Q: The target is an L,D-TPase catalytic domain-containing protein from Alphaproteobacteria: MPTRFRVTPDRKIIGQGLTFQCAIGKGGMVDAAKKTEGDGASPIGLWKIKRVFWRADKFDRPKTVLPATPLHPDDGWCDEPGDPLYNCAVKRPYPASHEVMWREDDLYDIVVQLDHNTDPVVPGKGSAIFMHIAKPDYSPTEGCIALAFDDLQLLLAHCDKDTGIEILRAS

The starting design is an 80-residue minibinder: DFDAVLEEARRLDEKEAHRLLIRAFQEMYREAGGRISADELLEQMIAQIKAFGNESLSRLADIMIRTYRANPEGFVRPVQ

Predicted starting complex, target first:
């Protein structure tokens, strides 16, 4: 059985004998089939981890067996549904709408890419669903799962190549 | 037929031209059925775009190759 970390509607993430506080999307949990771009919701489902990005200018590579890639100042993430690189890493300047991955704050100091809406990608069903660093007050995200810096590092240390992040249904 | 794509692209704004060029890459790659690598196809396409002589399209070609090198999977992924 692949290892799992389960994200609960009461904003915990649980697995491998660990429990952490987290933030979830301001839109709550929604079925992935019903999720749309911009709805602020976290997609219910079991998502594989594709890779980890980190600010190598600030911190050493996270201690994890998962693939990891340093962030660069010109990294973007396309979130325009009609774009052929929708929900992909892109390089800035980029002609379509995209997030800036090299942020001025610390929220993207570690970014964990989940496989939500990949292979195949469906235009408009959501993009940029990551795990990343939480604000100190754990205020809601736009759909990502956010953990404190030390908690995310520890979670990643307990992952293997097959670890999944399961976002649970609200009951 | 790629010359026809370039003639259309030069009449579009930057975003629409970029969309057209990447869609053309994806279709040409799919139609090749493995007879050409993604690296080789993109290099040929970039060369043709630059030889076309349009400054705006040449800038898009530079964006395309930088993005491709960082994320080649995005260029060849299946899309619904």
């Amino acid at each position: 059985m692949p290892t799992r970390f389960r994200v609960t509607p009461d904003r915990k993430i649980i697995g491998q004998g660990l429990t952490f506080q987290c933030a979830i999307g301001k839109g709550g949990m929604v079925d992935a089939a019903k999720k749309t771009e911009g709805d602020g919701a976290s997609p219910i489902g079991l998502w594989k981890i594709k890779r980890v990005f980190w600010r190598a200018d600030k911190f050493d590579r996270p201690k994890t067996v998962l693939p990891a890639t340093p962030l660069h100042p010109d990294d973007g993430w396309c979130d325009e549904p009609g774009d052929p690189l929708y929900n992909c890493a892109v390089k800035r300047p980029y002609p379509a709408s995209h997030e800036v991955m090299w942020r001025e704050d610390d929220l993207y100091d570690i970014v964990v890419q989940l496989d939500h809406n990949t292979d195949p990608v469906v235009p408009g069903k959501g993009s940029a669903i990551f795990m990343h660093i939480a604000k100190p007050d754990y205020s809601p995200t736009e759909g990502c799962i956010a953990l404190a810096f030390d908690d995310l590092q520890l979670l990643l240390a307990h992952c293997d190549k097959d670890t999944g992040i399961e976002i649970l249904r609200a009951s | 037929d790629f010359d026809a794509v370039l003639e259309e692209a030069r009449r579009l704004d930057e975003k629409e031209a970029h969309r057209l060029l990447i869609r053309a890459f994806q279709e040409m790659y799919r139609e090749a059925g493995g007879r050409i690598s993604a690296d080789e196809l993109l290099e040929q396409m970039i060369a043709q775009i630059k030889a076309f002589g349009n400054e705006s399209l040449s800038r898009l070609a530079d964006i395309m190759i930088r993005t491709y090198r960082a994320n080649p999977e995005g260029f060849v992924r299946p899309v619904q």

How does it sit?

A: The binder's helix 2 lies against the target's loops around Glu80, Pro84 and Pro95. Helix 4 meets the target's stretch from Ala89 to Pro95, and the binder's tail reaches Leu85 and Val121. All structures and binding effects here are computed estimates, untested by experiment.

Q: If we change the binder's Arg66 to Asn, should we expect an improvement?

A: Yes, improvement is expected. On helix 4, Arg66 forms a salt bridge with the target's Asp74, hydrogen-bonds to the Arg92 backbone and rests against Lys91. Asn keeps only the Lys91 contact, so the contacts don't explain the gain. Perhaps a short, neutral side chain suits these positively charged neighbours. This variant becomes the incumbent, the design to beat.

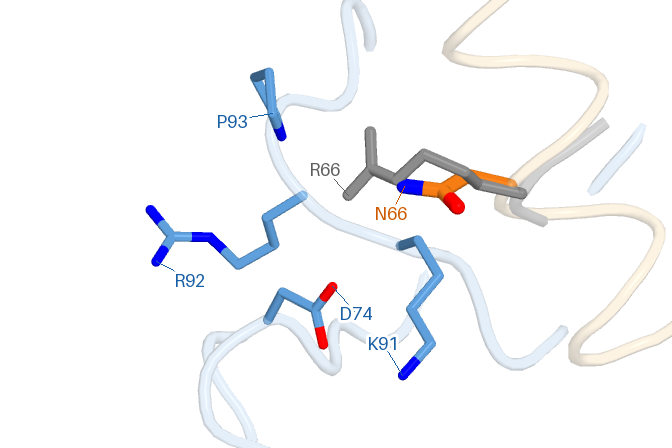
Arg66 (gray) to Asn (orange), with the target's Asp74, Lys91 and Arg92 in blue. Each close-up shows one of several predicted models, with close polar atoms joined by dashes; the text counts only contacts that most of the models share.

Q: What would you expect from Leu60 to Lys?

A: Much weaker binding, probably. Leu60, on helix 4, only grazes the target's Pro95, and Lys finds no lasting partner. The binder's Ile63 also loses Pro95, although helix 2 gains hydrogen bonds. A charge here may disturb the hydrophobic packing that supports the interface.

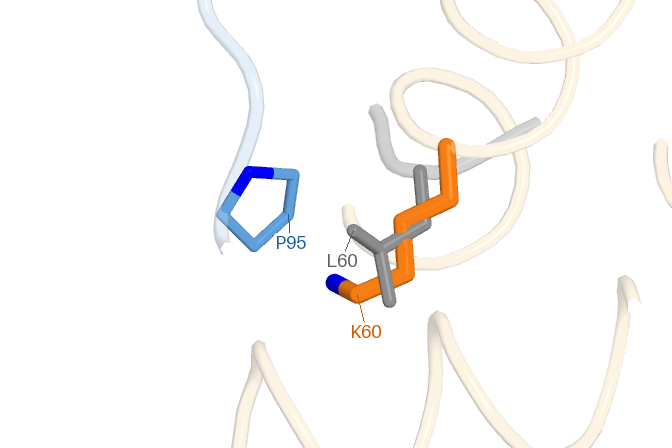
Leu60 to Lys, with the target's Pro95.

Q: What's the verdict on Gln80 to Ala?

A: Indifferent: no real change is predicted. In the incumbent's model, this last binder residue lies against the target's Pro123, while Ala lies against Pro120. The chain end seems to need no particular partner. Gln stays.

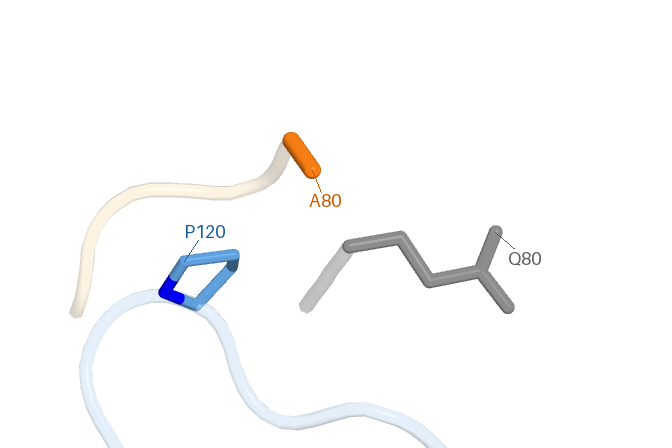
Gln80 to Ala near the target's Pro120, with the old binder overlaid on the new pose.

Q: Would Arg23 to Gln help or hurt?

A: Neither, by prediction. Both side chains lean from helix 2 onto the target's Pro84, suggesting that this contact needs no positive charge. The incumbent keeps Arg.

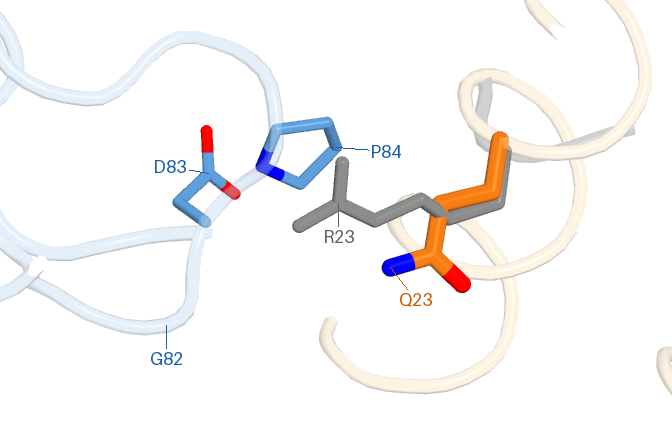
Arg23 to Gln, with the target's Gly82, Asp83 and Pro84.

Q: Tell me if Thr67 to Glu compromises binding.

A: Yes, predicted binding is severely compromised. Thr67, on helix 4, sits against the target's Val90 and hydrogen-bonds to the Lys91 backbone. The variant cannot be placed reliably, so its contacts are unknown. A longer, charged side chain plausibly fits poorly where a small hydroxyl-bearing one meets the backbone.

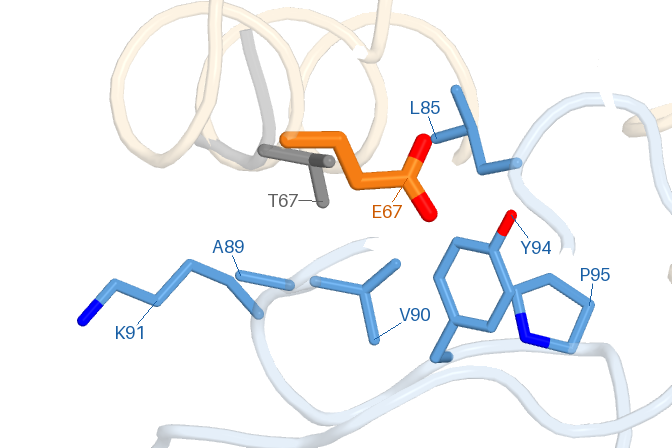
Thr67 to Glu near the target's Val90 and Lys91, with the variant overlaid on the earlier design's pose.

Q: Suppose we change Phe75 to Trp. Would that make a poorer binder?

A: Yes, a poorer one in the models. Either ring reaches from helix 5 to the target's Leu85. With Trp, new contacts appear elsewhere, but the binder's Asn71 loses its hydrogen bond to the target's Ala89 backbone. The larger ring may nudge that neighbouring loop out of place.

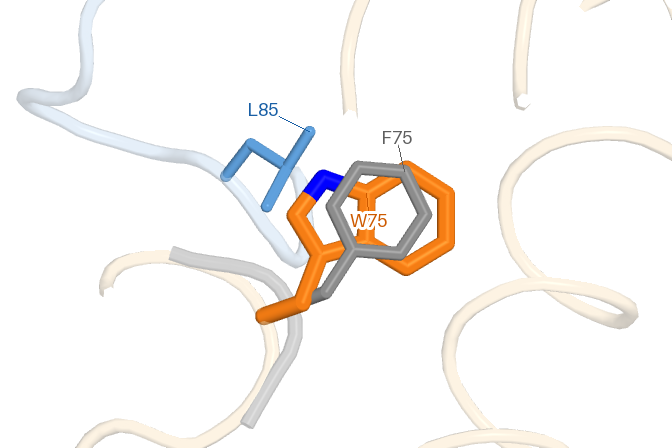
Phe75 to Trp, with the target's Leu85.

Q: Should we expect His18 to Tyr to improve the binder?

A: No, expect a steep decline. Both residues pack from helix 2 against the target's Tyr94 and Pro95, while the binder's Arg19 loses its hydrogen bond to the target's Gly82 backbone. That hardly accounts for so large a drop, though Tyr may be too bulky here.

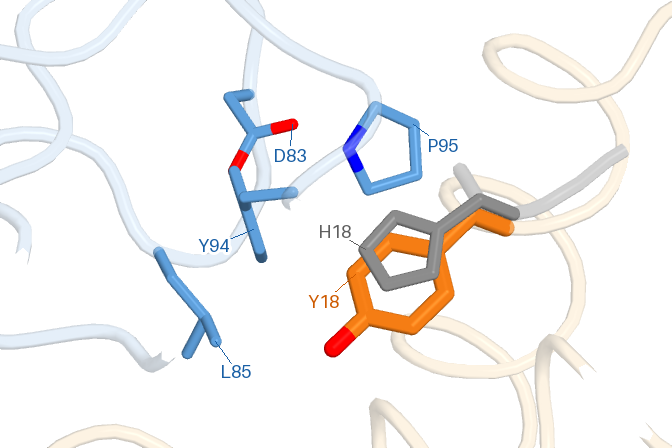
His18 to Tyr, with the target's Tyr94 and Pro95.

Q: What would you expect from Ala70 to Tyr?

A: Stronger binding, probably. Ala70, on helix 4, touches only the target's Lys91. Tyr keeps that contact, extends to Ala89 and Asp75, and hydrogen-bonds to Asp75. The ring appears to cover surface that a methyl group cannot reach, with its hydroxyl suited to the acidic partner. The binder's Arg23 also gains a hydrogen bond to the target's Gly82 backbone. The new incumbent carries Asn66 and Tyr70.

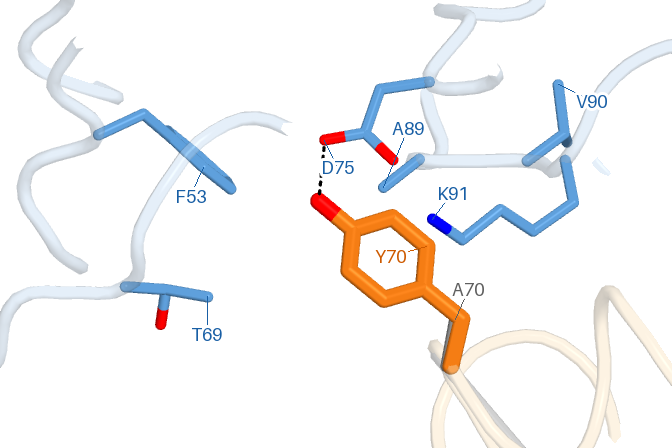
Ala70 to Tyr, with the target's Asp75, Ala89 and Lys91.

Q: With Tyr70 in place, what's the verdict on His18 to Tyr?

A: Strongly unfavorable: much weaker predicted binding again. The ring still meets the target's Tyr94 and Pro95, but this time the binder's Arg19 loses its salt bridge to the target's Glu80. Disruption next door in both backgrounds suggests that the larger ring unsettles helix 2.

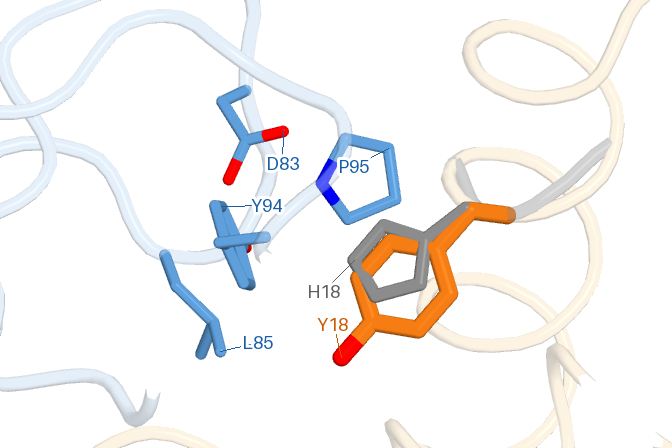
His18 to Tyr, with the target's Leu85, Tyr94 and Pro95.

Q: Would Thr67 to Ala help or hurt?

A: It is predicted to hurt badly. Ala gives up the target's Val90 and the hydrogen bond to the Lys91 backbone, merely brushing Leu85. The binder's Tyr70 also trades the target's Asp75 for Val90. Since both Ala and Glu fare so poorly, Thr's combination of compact shape and hydroxyl probably anchors helix 4.

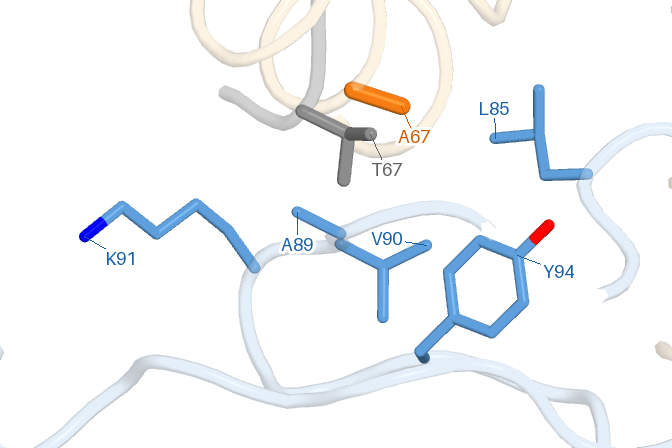
Thr67 to Ala, with the target's Leu85, Val90 and Lys91.

Q: Tell me if Phe75 to Met compromises binding.

A: Yes, according to the prediction. Met makes only glancing contact with the target's Leu85. The binder's Ile22 loses Leu85 too, while Thr67 moves onto it, abandoning the target's Val90 and the Lys91 hydrogen bond. Phe seems to hold this cluster together better than either flexible Met or bulky Trp.

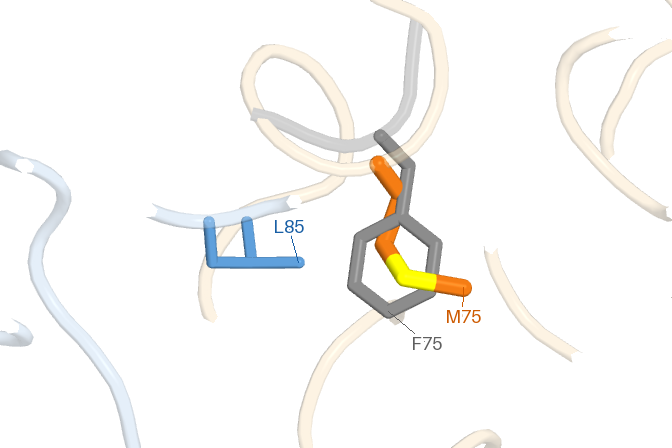
Phe75 to Met, with the target's Leu85.

Q: Suppose we change Gln80 to Asn. Would the binder be poorer?

A: No, it is expected to be about as good as before. In this incumbent, Gln80 just skims the target's Val121 and Pro123, and Asn skims Val121. Shortening such a loosely held side chain apparently costs little. Gln is retained.

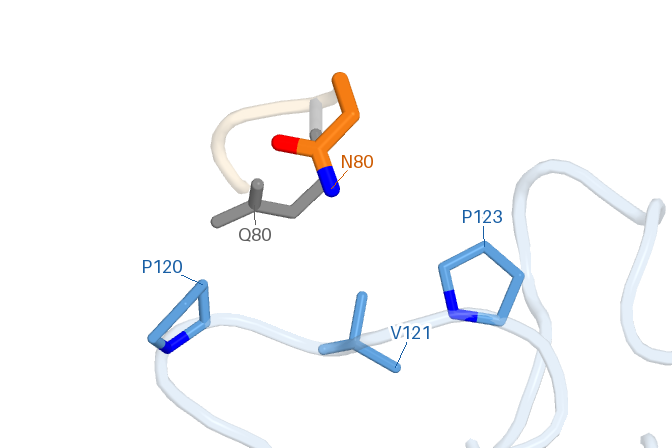
Gln80 to Asn, with the target's Pro120, Val121 and Pro123.

Q: Should we expect an improvement from Asn66 to Gln?

A: No, expect a decline. Both amides rest against the target's Lys91, so the contacts leave the difference unexplained. Asn outperforms both Arg and Gln, which hints that shortness matters here and neutrality alone is not enough.

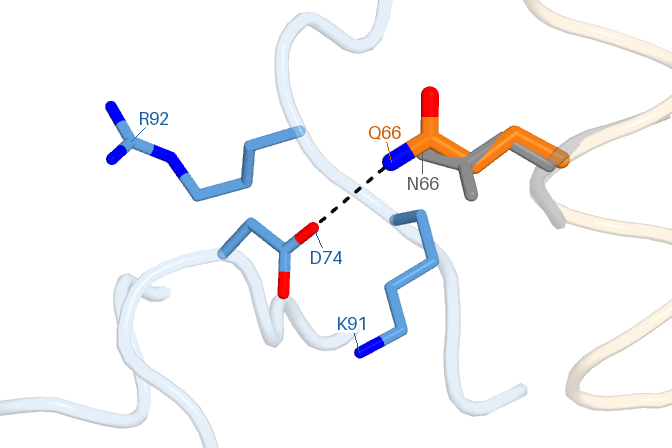
Asn66 to Gln, with the target's Asp74, Lys91 and Arg92.

Q: What would you expect from Arg19 to Gln?

A: Stronger binding, probably. From helix 2, Arg19 makes a salt bridge with the target's Glu80, hydrogen-bonds to the Gly82 backbone and lies on Pro84. Gln keeps only Pro84, but adds packing and a hydrogen bond with Asp83. The shorter amide may fit this loop more snugly, and an exposed salt bridge is often worth little because water competes for both charges. Gln19 joins the incumbent.

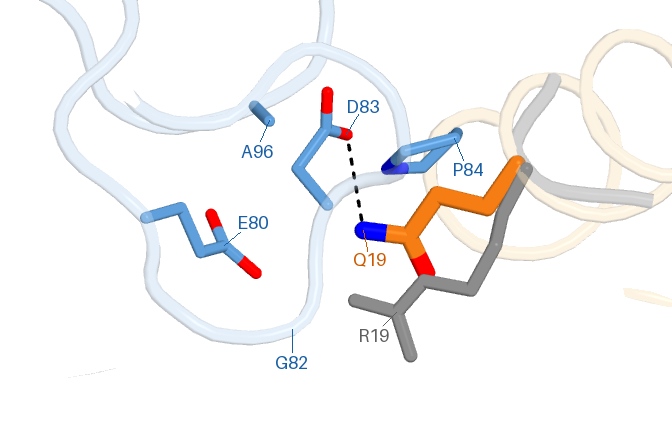
Arg19 to Gln, with the target's Glu80, Gly82, Asp83 and Pro84.

Q: What's the verdict on Gln80 to Asp?

A: Indifferent, with no real change expected. Gln80 now makes only slight contact with the target's Pro120, and Asp has no consistent partner. Together with Ala and Asn, this suggests that the terminal side chain contributes little. The incumbent stands.

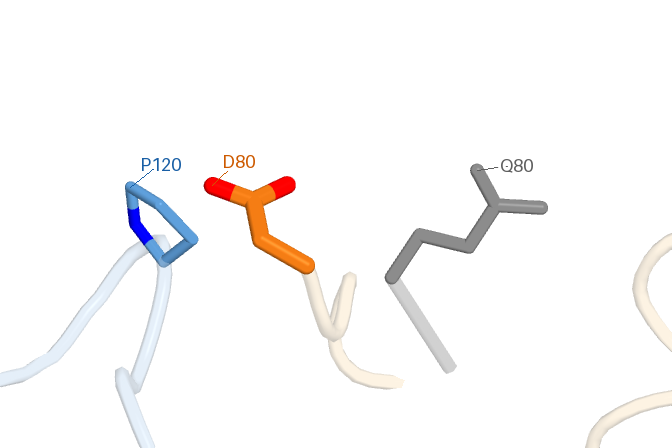
Gln80 to Asp, with the target's Pro120.

Q: Which design comes out best?

A: The one combining Arg19 to Gln, Arg66 to Asn and Ala70 to Tyr. It is predicted to bind far better than the starting design, with a confidently modelled interface. Its sequence is: DFDAVLEEARRLDEKEAHQLLIRAFQEMYREAGGRISADELLEQMIAQIKAFGNESLSRLADIMINTYRYNPEGFVRPVQ

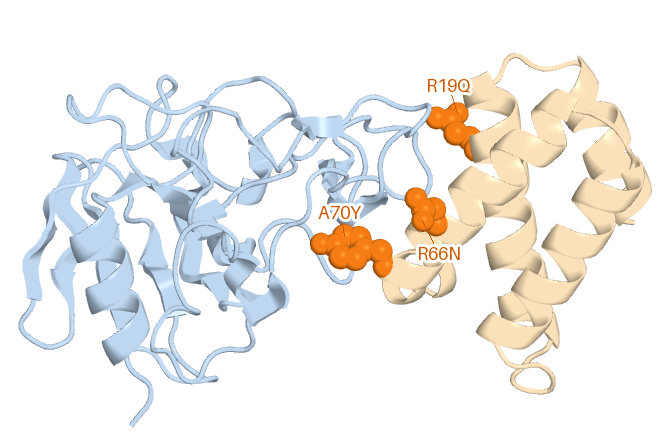
The final complex, with the target in pale blue, the binder in pale orange and the substituted side chains as orange spheres.

Q: What does this target want from a binder?

A: The predictions favor close-fitting side chains along two helices. On the binder's helix 4, they favor Thr67 against the target's Val90 and Lys91 backbone, a short Asn66 beside Lys91, and Tyr70 reaching Asp75. On helix 2, they favor the compact His18 ring against the target's Tyr94 and Pro95, and Gln19 bonded to Asp83. The binder's Phe75 suits the target's Leu85, and Leu60 is best kept despite its slight contact.

The binder's Glu14, Lys15, Ile22, Ile63, Asn71 and Arg77 also line the interface, but no variant tests them. Position 23 accepts Gln, and position 80 tolerates Ala, Asn or Asp.

The models argue against Lys at 60, Tyr at 18, Glu or Ala at 67, longer side chains at 66, and Trp or Met at 75. Nor do they reward every salt bridge: at 19 and 66, a shorter neutral amide is predicted to serve better than Arg.